Nanobody substitutions against the exodeoxyribonuclease 7 small subunit

An arginine stood out on the helical binding site of the target, the exodeoxyribonuclease 7 small subunit from Desulfovibrionaceae, where it met acidic, aromatic and basic side chains of the starting nanobody. All structures and binding outcomes here came from computed models of the complex, not from measurement.

Target sequence: MSAKKPTFEKNIDRLRAIVEQLESGELPLDLGVSLYKEGQTLAASCRTQLEEARLVVSQATPEGLKPFDHAAGEEN

Starting nanobody, numbered sequentially along the chain: QVQLVESGGGLVRTGGSLRLSCAASGSDLGDLIMKWYRQAPGLQREWIATIFSDGSTAYASSVEGRFTGSRENEETVYLYLNNLEPEDTAVYYCEVYDLDSGETYWGQGTQVTVSS

Predicted complex (target, then binder):
Amino acid sequence: MSAKKPTFEKNIDRLRAIVEQLESGELPLDLGVSLYKEGQTLAASCRTQLEEARLVVSQATPEGLKPFDHAAGEEN
Amino acid sequence: QVQLVESGGGLVRTGGSLRLSCAASGSDLGDLIMKWYRQAPGLQREWIATIFSDGSTAYASSVEGRFTGSRENEETVYLYLNNLEPEDTAVYYCEVYDLDSGETYWGQGTQVTVSS
Repeated sequence: MSAKKPTFEKNIDRLRAIVEQLESGELPLDLGVSLYKEGQTLAASCRTQLEEARLVVSQATPEGLKPFDHAAGEEN
Repeated sequence: QVQLVESGGGLVRTGGSLRLSCAASGSDLGDLIMKWYRQAPGLQREWIATIFSDGSTAYASSVEGRFTGSRENEETVYLYLNNLEPEDTAVYYCEVYDLDSGETYWGQGTQVTVSS
């Protein structure tokens, strides 16, 4: 179990809540701009966490660092 | 295990100034998003300011030009309250979100009272 999974879920949950507020159309403009910037920050953190998880999975495969791009029969 | 310490509230006369501080401490703190809110009696909690991890800021229009947020370091922010009016009387709260842990922390609040 990856130690990063609880953090990723929490960042995603916060990002989801921000998106719901922005989509409501009920926010004052100043708050909306601040939330949009916060959402961009959360999204960047989530992308980093996903990339780190992808690397961990790649390192754990029998083929080494190739995560899914193993092409059977490429010798043909 | 972030510990959040707020301070700086008090009683001040109209036109006065205060500096609020919010210090987050704990092991292995990551990037922090730090926000200020306030809640006056009988009203909903109002967002006032956000201080982002890069030090940039955003303000509610109700306080823009009078309140200034600044980041002293990775873990400490200030809110400078200038030209205070009685309608600024409220409990002021700091919210800290740690991007590395996904945890949200709130301070206990600090009372600001502006007398005429």

That arginine, Arg14, formed a salt bridge with binder Glu95 and lay close to binder Lys35, which paired with target Glu38. The nanobody's CDR3 loop also covered target Thr7, Lys10, Asn11, Thr41 and Leu42. CDR2 met target Ser34, Lys37 and Glu38, while framework Trp47 and Ser61 reached target Asp30. Each mutant carried substitutions in the binder and was compared with its parent, the best design up to that point.

1. Versus the parent, the Asp54Asn and Glu95Arg mutant was predicted to bind about equally well, in a different pose. Binder Asp54 had grazed target Lys37, whereas Asn54 rested on target Leu31. Arg95 gave up the salt bridge to target Arg14 and found no steady partner. Charge repulsion may have encouraged the shift. The starting design remained the parent.

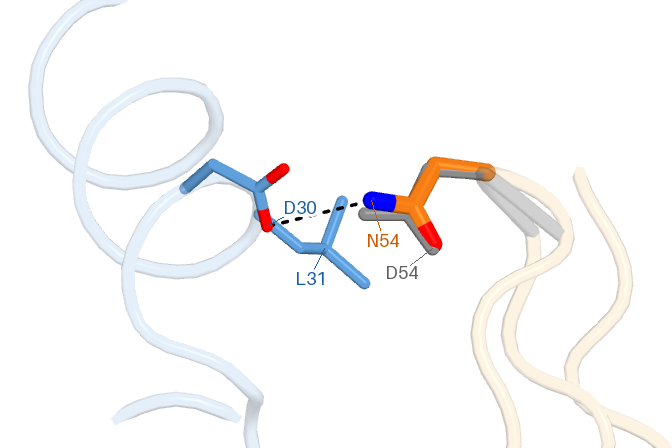
Asp54Asn near target Asp30 and Leu31, with the old binder laid onto the new pose (old side chain gray, new one orange, target residues blue). These views use one predicted model apiece and draw its polar contacts as dashes; the text follows the consensus of the predictions, so the two can differ.

2. Basically, Glu95Asp with Tyr97Trp pushed predicted binding far downward, leaving no reliable pose. Binder Tyr97 had hydrogen-bonded to target Asn11 and packed against Asn11, Arg14 and Leu42. Tryptophan may have been too bulky there, or the shorter Asp95 may have fallen short of the target arginine.

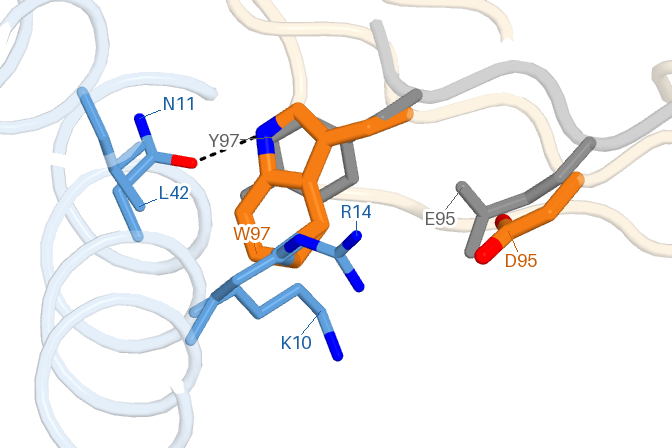
Tyr97Trp and Glu95Asp beside target Lys10, Asn11, Arg14 and Leu42.

3. With Phe52Tyr and Gly102Thr in place, modelled binding fell sharply, and the nanobody could not be placed with confidence. Binder Phe52 had lain against target Lys37 and Glu38, while Gly102 had skimmed target Thr7, Lys10 and Asn11. Glycine permits backbone turns that threonine resists, so CDR3 may have been distorted.

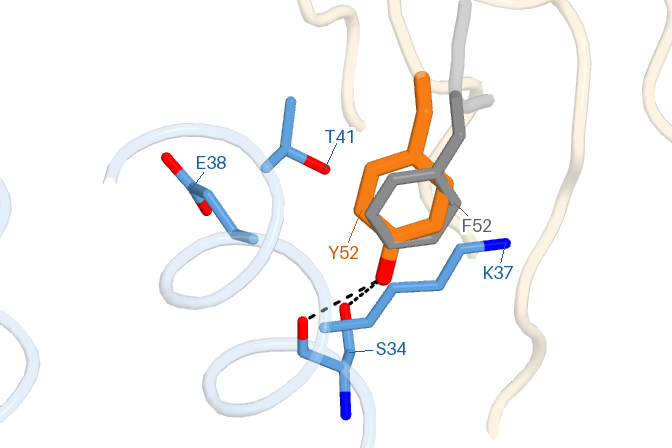
Phe52Tyr beside target Ser34, Lys37, Glu38 and Thr41.

4. Versus the parent, the Phe52Leu and Ala58Ser mutant was predicted to bind better. Binder Leu52 kept the packing on target Lys37 and Glu38, whose carbon stems can accommodate an aliphatic neighbour. Ser58 turned alanine's simple contact with target Ser34 into a hydrogen bond, and the backbone of binder Leu99 gained one to target Gln49. Either substitution could have supplied the gain, and both were carried forward.

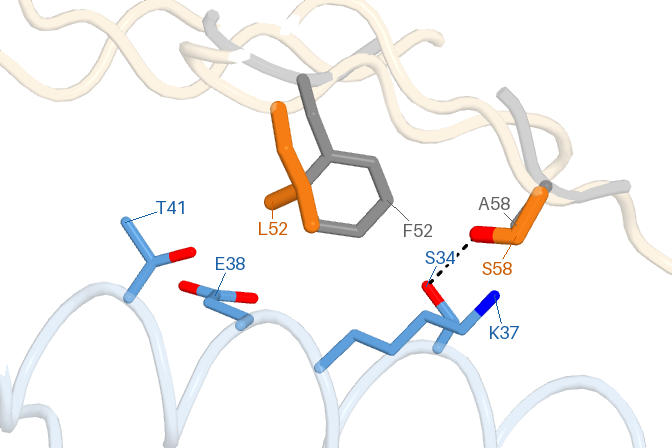
Phe52Leu and Ala58Ser with target Ser34, Lys37, Glu38 and Thr41.

5. Leu52Ile with Tyr97Leu drove computed binding steeply downward, and no dependable complex emerged. In the parent, binder Tyr97 hydrogen-bonded to both the side chain and backbone of target Asn11, which a leucine side chain could not do. Isoleucine's earlier branch point may also have disturbed packing on target Lys37 and Glu38.

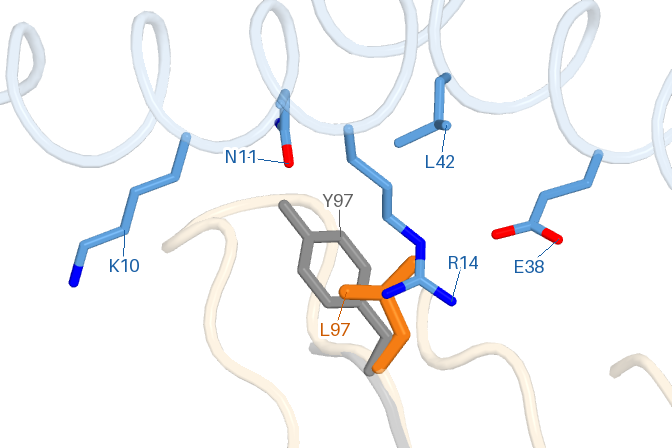
Tyr97Leu laid onto the parent's pose, near target Asn11, Arg14 and Leu42.

6. With Ser101Leu and Thr104Lys in place, predicted binding fell a long way and the pose became uncertain. Binder Ser101 had held target Thr7 through its backbone, so any harm from leucine probably came through loop shape or crowding. Binder Thr104 had only brushed target Arg14, but a lysine there may have brought like charges together.

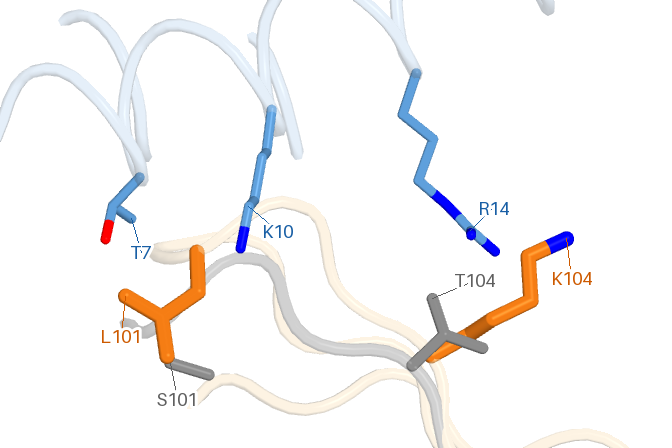
Ser101Leu and Thr104Lys laid onto the parent's pose, near target Thr7, Lys10 and Arg14.

7. Against the parent, the Leu52Ile and Tyr97Arg mutant was expected to bind far worse. It gave no trustworthy pose. Arginine plausibly put a positive charge where the binder's ring had rested on target Arg14 and Leu42. Ile52 again accompanied a Tyr97 substitution, so its own effect stayed unknown.

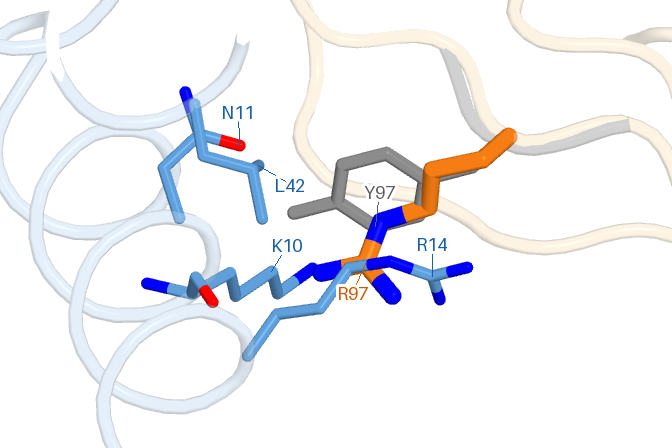
Tyr97Arg laid onto the parent's pose, near target Lys10, Asn11, Arg14 and Leu42.

8. Basically, Leu52Tyr with Tyr97Asp sent modelled binding far downward, with no settled placement. Aspartate might seem a natural partner for target Arg14, but it probably lacked the reach and surface to span target Asn11 and Leu42 as well. Binder Tyr52 also added bulk where leucine had met target Lys37 and Glu38.

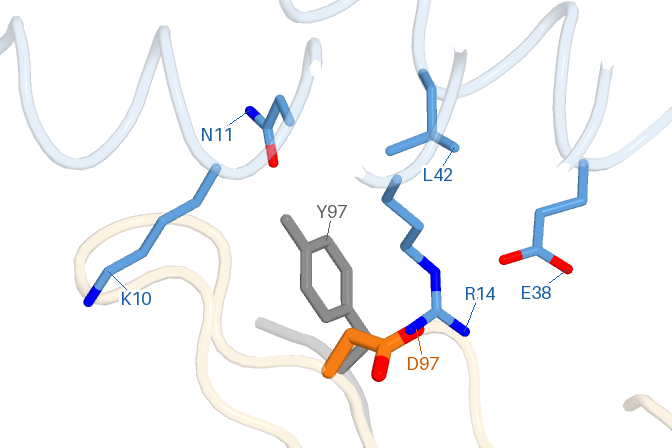
Tyr97Asp overlaid on the parent's pose, with target Asn11, Arg14 and Leu42.

9. With Tyr97Asn and Gly102Ser in place, computed binding dropped heavily, and no convincing pose remained. Asparagine could still form hydrogen bonds but offered no ring to lay against target Arg14 and Leu42. Serine may additionally have restricted the binder's loop where glycine had passed close to target Thr7, Lys10 and Asn11.

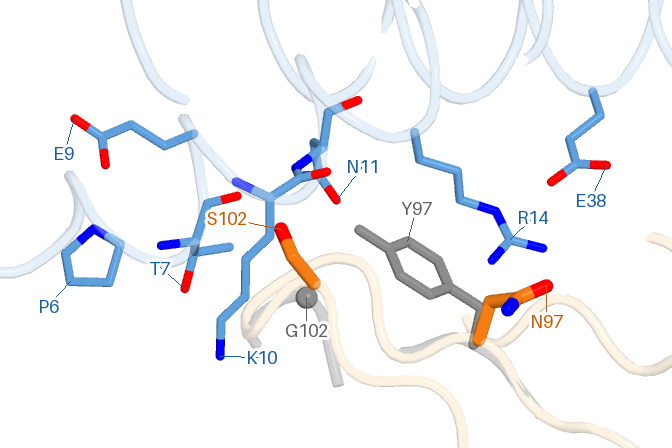
Tyr97Asn and Gly102Ser overlaid on the parent's pose, with target Thr7, Lys10, Asn11 and Arg14.

10. Versus the parent, the Thr50Ile and Leu99Arg mutant was predicted to bind much worse, and its placement was unreliable. Isoleucine removed the binder hydroxyl that had bonded to target Ser34. Binder Leu99 had packed on target Leu42 while its backbone bonded to target Asn11 and Gln49, and a charged arginine may have suited that hydrophobic contact poorly.

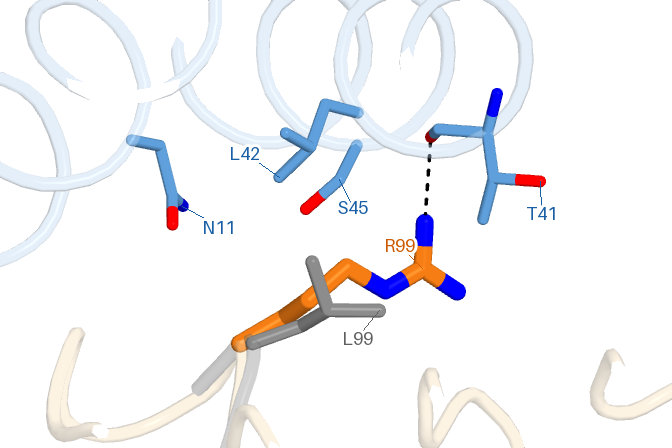
Leu99Arg beside target Asn11, Thr41, Leu42 and Ser45.

11. Leu52Trp with Ser58Ala pushed predicted binding downward. Binder Trp52 stayed on target Lys37 and Glu38 and added packing and a hydrogen bond with Thr41, while binder Ser56 gained a bond to target Lys37. Ala58, however, lost the hydrogen bond to target Ser34 and scarcely reached it. That loss, or the cost of fitting a large ring, may have outweighed the additions.

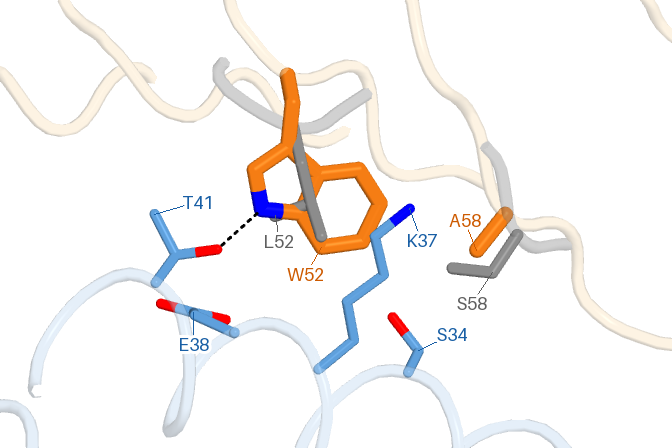
Leu52Trp and Ser58Ala with target Ser34, Lys37, Glu38 and Thr41.

12. With Leu52Tyr and Asp100Leu in place, modelled binding fell. Binder Tyr52 packed on target Ser34, Lys37 and Glu38 and hydrogen-bonded to Ser34, perhaps displacing binder Ser58, which lost its own bond there. Leu100 kept the backbone bond to target Thr7. Binder Leu99 lost its bond to target Gln49, while binder Thr104 gained one to target Arg14. Since Tyr52 allowed a defined pose here, its companion substitutions were the likelier causes of the collapses in mutants 3 and 8.

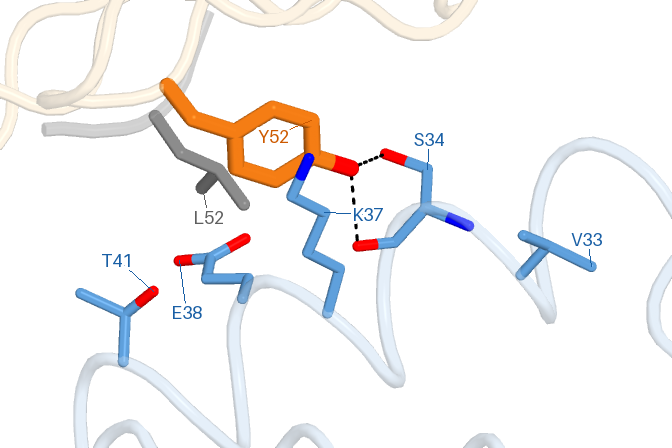
Leu52Tyr beside target Ser34, Lys37, Glu38 and Thr41.

13. Relative to the parent, the Tyr97Asp and Asp100Val mutant was computed to bind far worse, with no credible pose. Binder Asp100 had bonded to target Thr7 through its backbone, a contact that leucine had preserved. Losing the ring against target Asn11, Arg14 and Leu42 therefore seemed the likelier cause, although branched valine could have strained the loop.

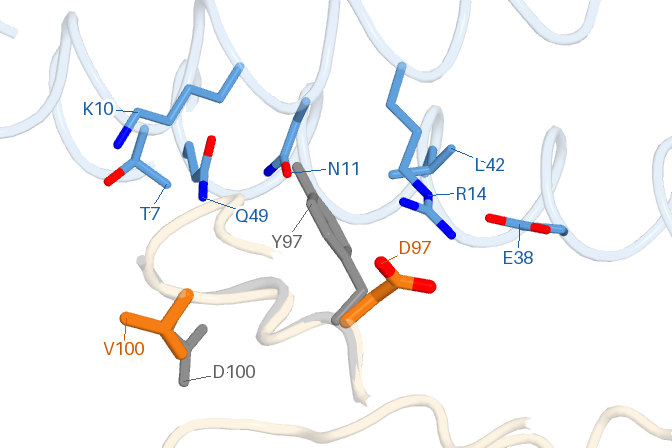
Tyr97Asp and Asp100Val laid onto the parent's pose, near target Thr7, Asn11, Arg14, Leu42 and Gln49.

14. Basically, Ile33Tyr with Tyr97His pushed expected binding sharply downward and left the complex poorly defined. Binder Ile33, in CDR1, had packed on target Glu38, where tyrosine may have been too large. Histidine kept a ring at binder position 97 but probably could not match tyrosine's reach toward target Asn11.

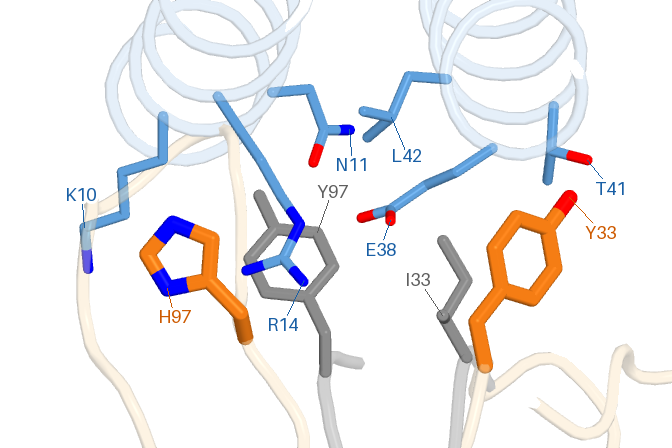
Ile33Tyr and Tyr97His laid onto the parent's pose, near target Asn11, Arg14, Glu38, Thr41 and Leu42.

15. With Tyr97Ser and Gly102Glu in place, predicted binding fell steeply and the nanobody adopted another pose. Binder Ser97 made only a glancing contact with target Arg14, and Glu102 had no lasting partner. Serine was presumably too small to fill the tyrosine's space, and the new acid formed no steady salt bridge in compensation.

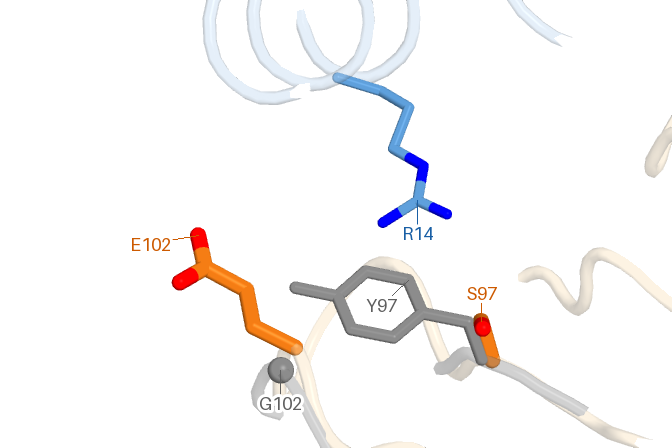
Tyr97Ser and Gly102Glu with target Arg14, the old binder laid onto the new pose.

16. Versus the parent, the Tyr59Leu and Asp100Asn mutant was predicted to bind better. Binder Leu59, like the tyrosine before it, only grazed target Asp30, and Asn100 shed a negative charge while keeping the backbone bond to target Thr7. Binder Ser61 gained packing on target Asp30, but Ser58 lost its hydrogen bond to target Ser34. These small shifts did not clearly explain the gain. Both substitutions joined Leu52 and Ser58 in the new parent.

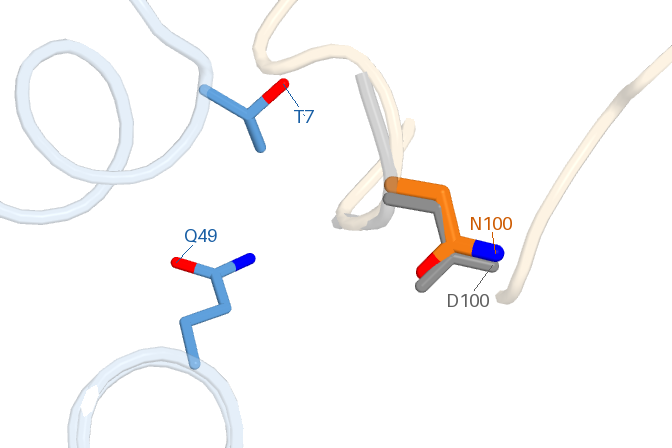
Asp100Asn with target Thr7 and Gln49.

17. Leu52Phe with Asn100Asp, both returns to starting residues, moved computed binding downward. Binder Phe52 still lay on target Lys37 and Glu38, and Asp100 still bonded to target Thr7. Binder Ser56 even gained a hydrogen bond to target Lys37, and Leu99 gained packing on target Thr41. The contacts did not account for the decline, which suggested that Leu52, Asn100 or both had been useful.

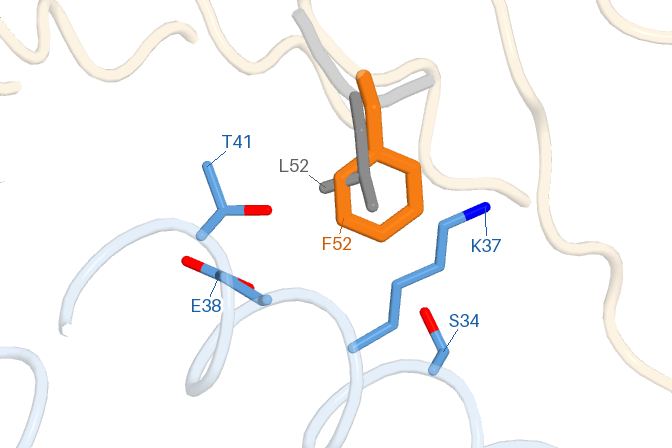
Leu52Phe beside target Ser34, Lys37, Glu38 and Thr41.

18. With Tyr97Glu and Ser101Gln in place, modelled binding fell greatly, and no firm pose was found. In this parent, binder Tyr97 also bonded to the backbone of target Lys10, alongside its contacts with Asn11, Arg14 and Leu42. Flexible, charged glutamate probably could not reproduce that arrangement, and Gln101 may have unsettled the binder's backbone bond to target Thr7.

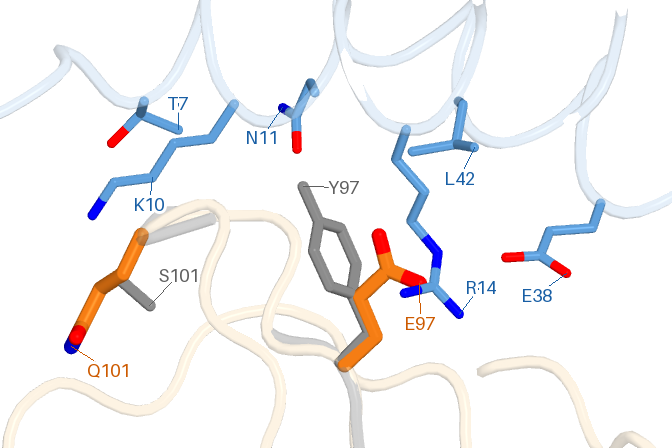
Tyr97Glu and Ser101Gln overlaid on the parent's pose, with target Thr7, Lys10, Asn11, Arg14 and Leu42.

The best design overall was mutant 16, carrying Phe52Leu, Ala58Ser, Tyr59Leu and Asp100Asn. It was predicted to bind far better than the start, with moderate confidence in its modelled interface.

Final sequence: QVQLVESGGGLVRTGGSLRLSCAASGSDLGDLIMKWYRQAPGLQREWIATILSDGSTSLASSVEGRFTGSRENEETVYLYLNNLEPEDTAVYYCEVYDLNSGETYWGQGTQVTVSS

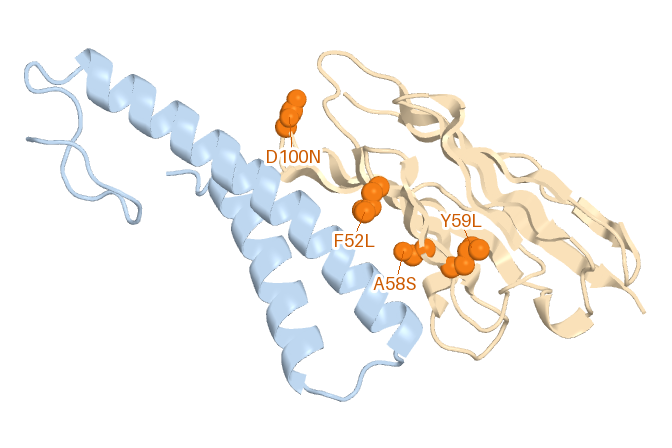
The whole final complex, with the target pale blue, the binder pale orange and the side chains that differ from the start as orange spheres.

The predictions favored a binder with Tyr97 at its centre, combining packing on target Arg14 and Leu42 with hydrogen bonds to Lys10 and Asn11. Every mutant that replaced it fared far worse, although each carried a second substitution. Around it, the best model kept hydrophobic Leu99 on target Leu42, the backbone of Asn100 and Ser101 on target Thr7, and a glycine at 102. Binder Glu95, Glu103 and Lys35 complemented the charges of target Arg14, Lys10 and Glu38, respectively, though one mutant lacking Glu95 held level in another pose.

Across the rest of the site, the predictions favored medium aliphatic side chains, binder Leu52 and Ile33, against the target's Lys37, Glu38 and Thr41 patch. Small hydroxyl-bearing Thr50 and Ser58 faced target Ser34, and framework Trp47 and Ser61 covered target Asp30. On the evidence of paired substitutions, the changes to avoid were replacing Tyr97 or Gly102, enlarging Ser101, putting an aromatic ring at 52, and adding positive charge at 99 or 104. Extra contacts alone did not mean better predicted binding.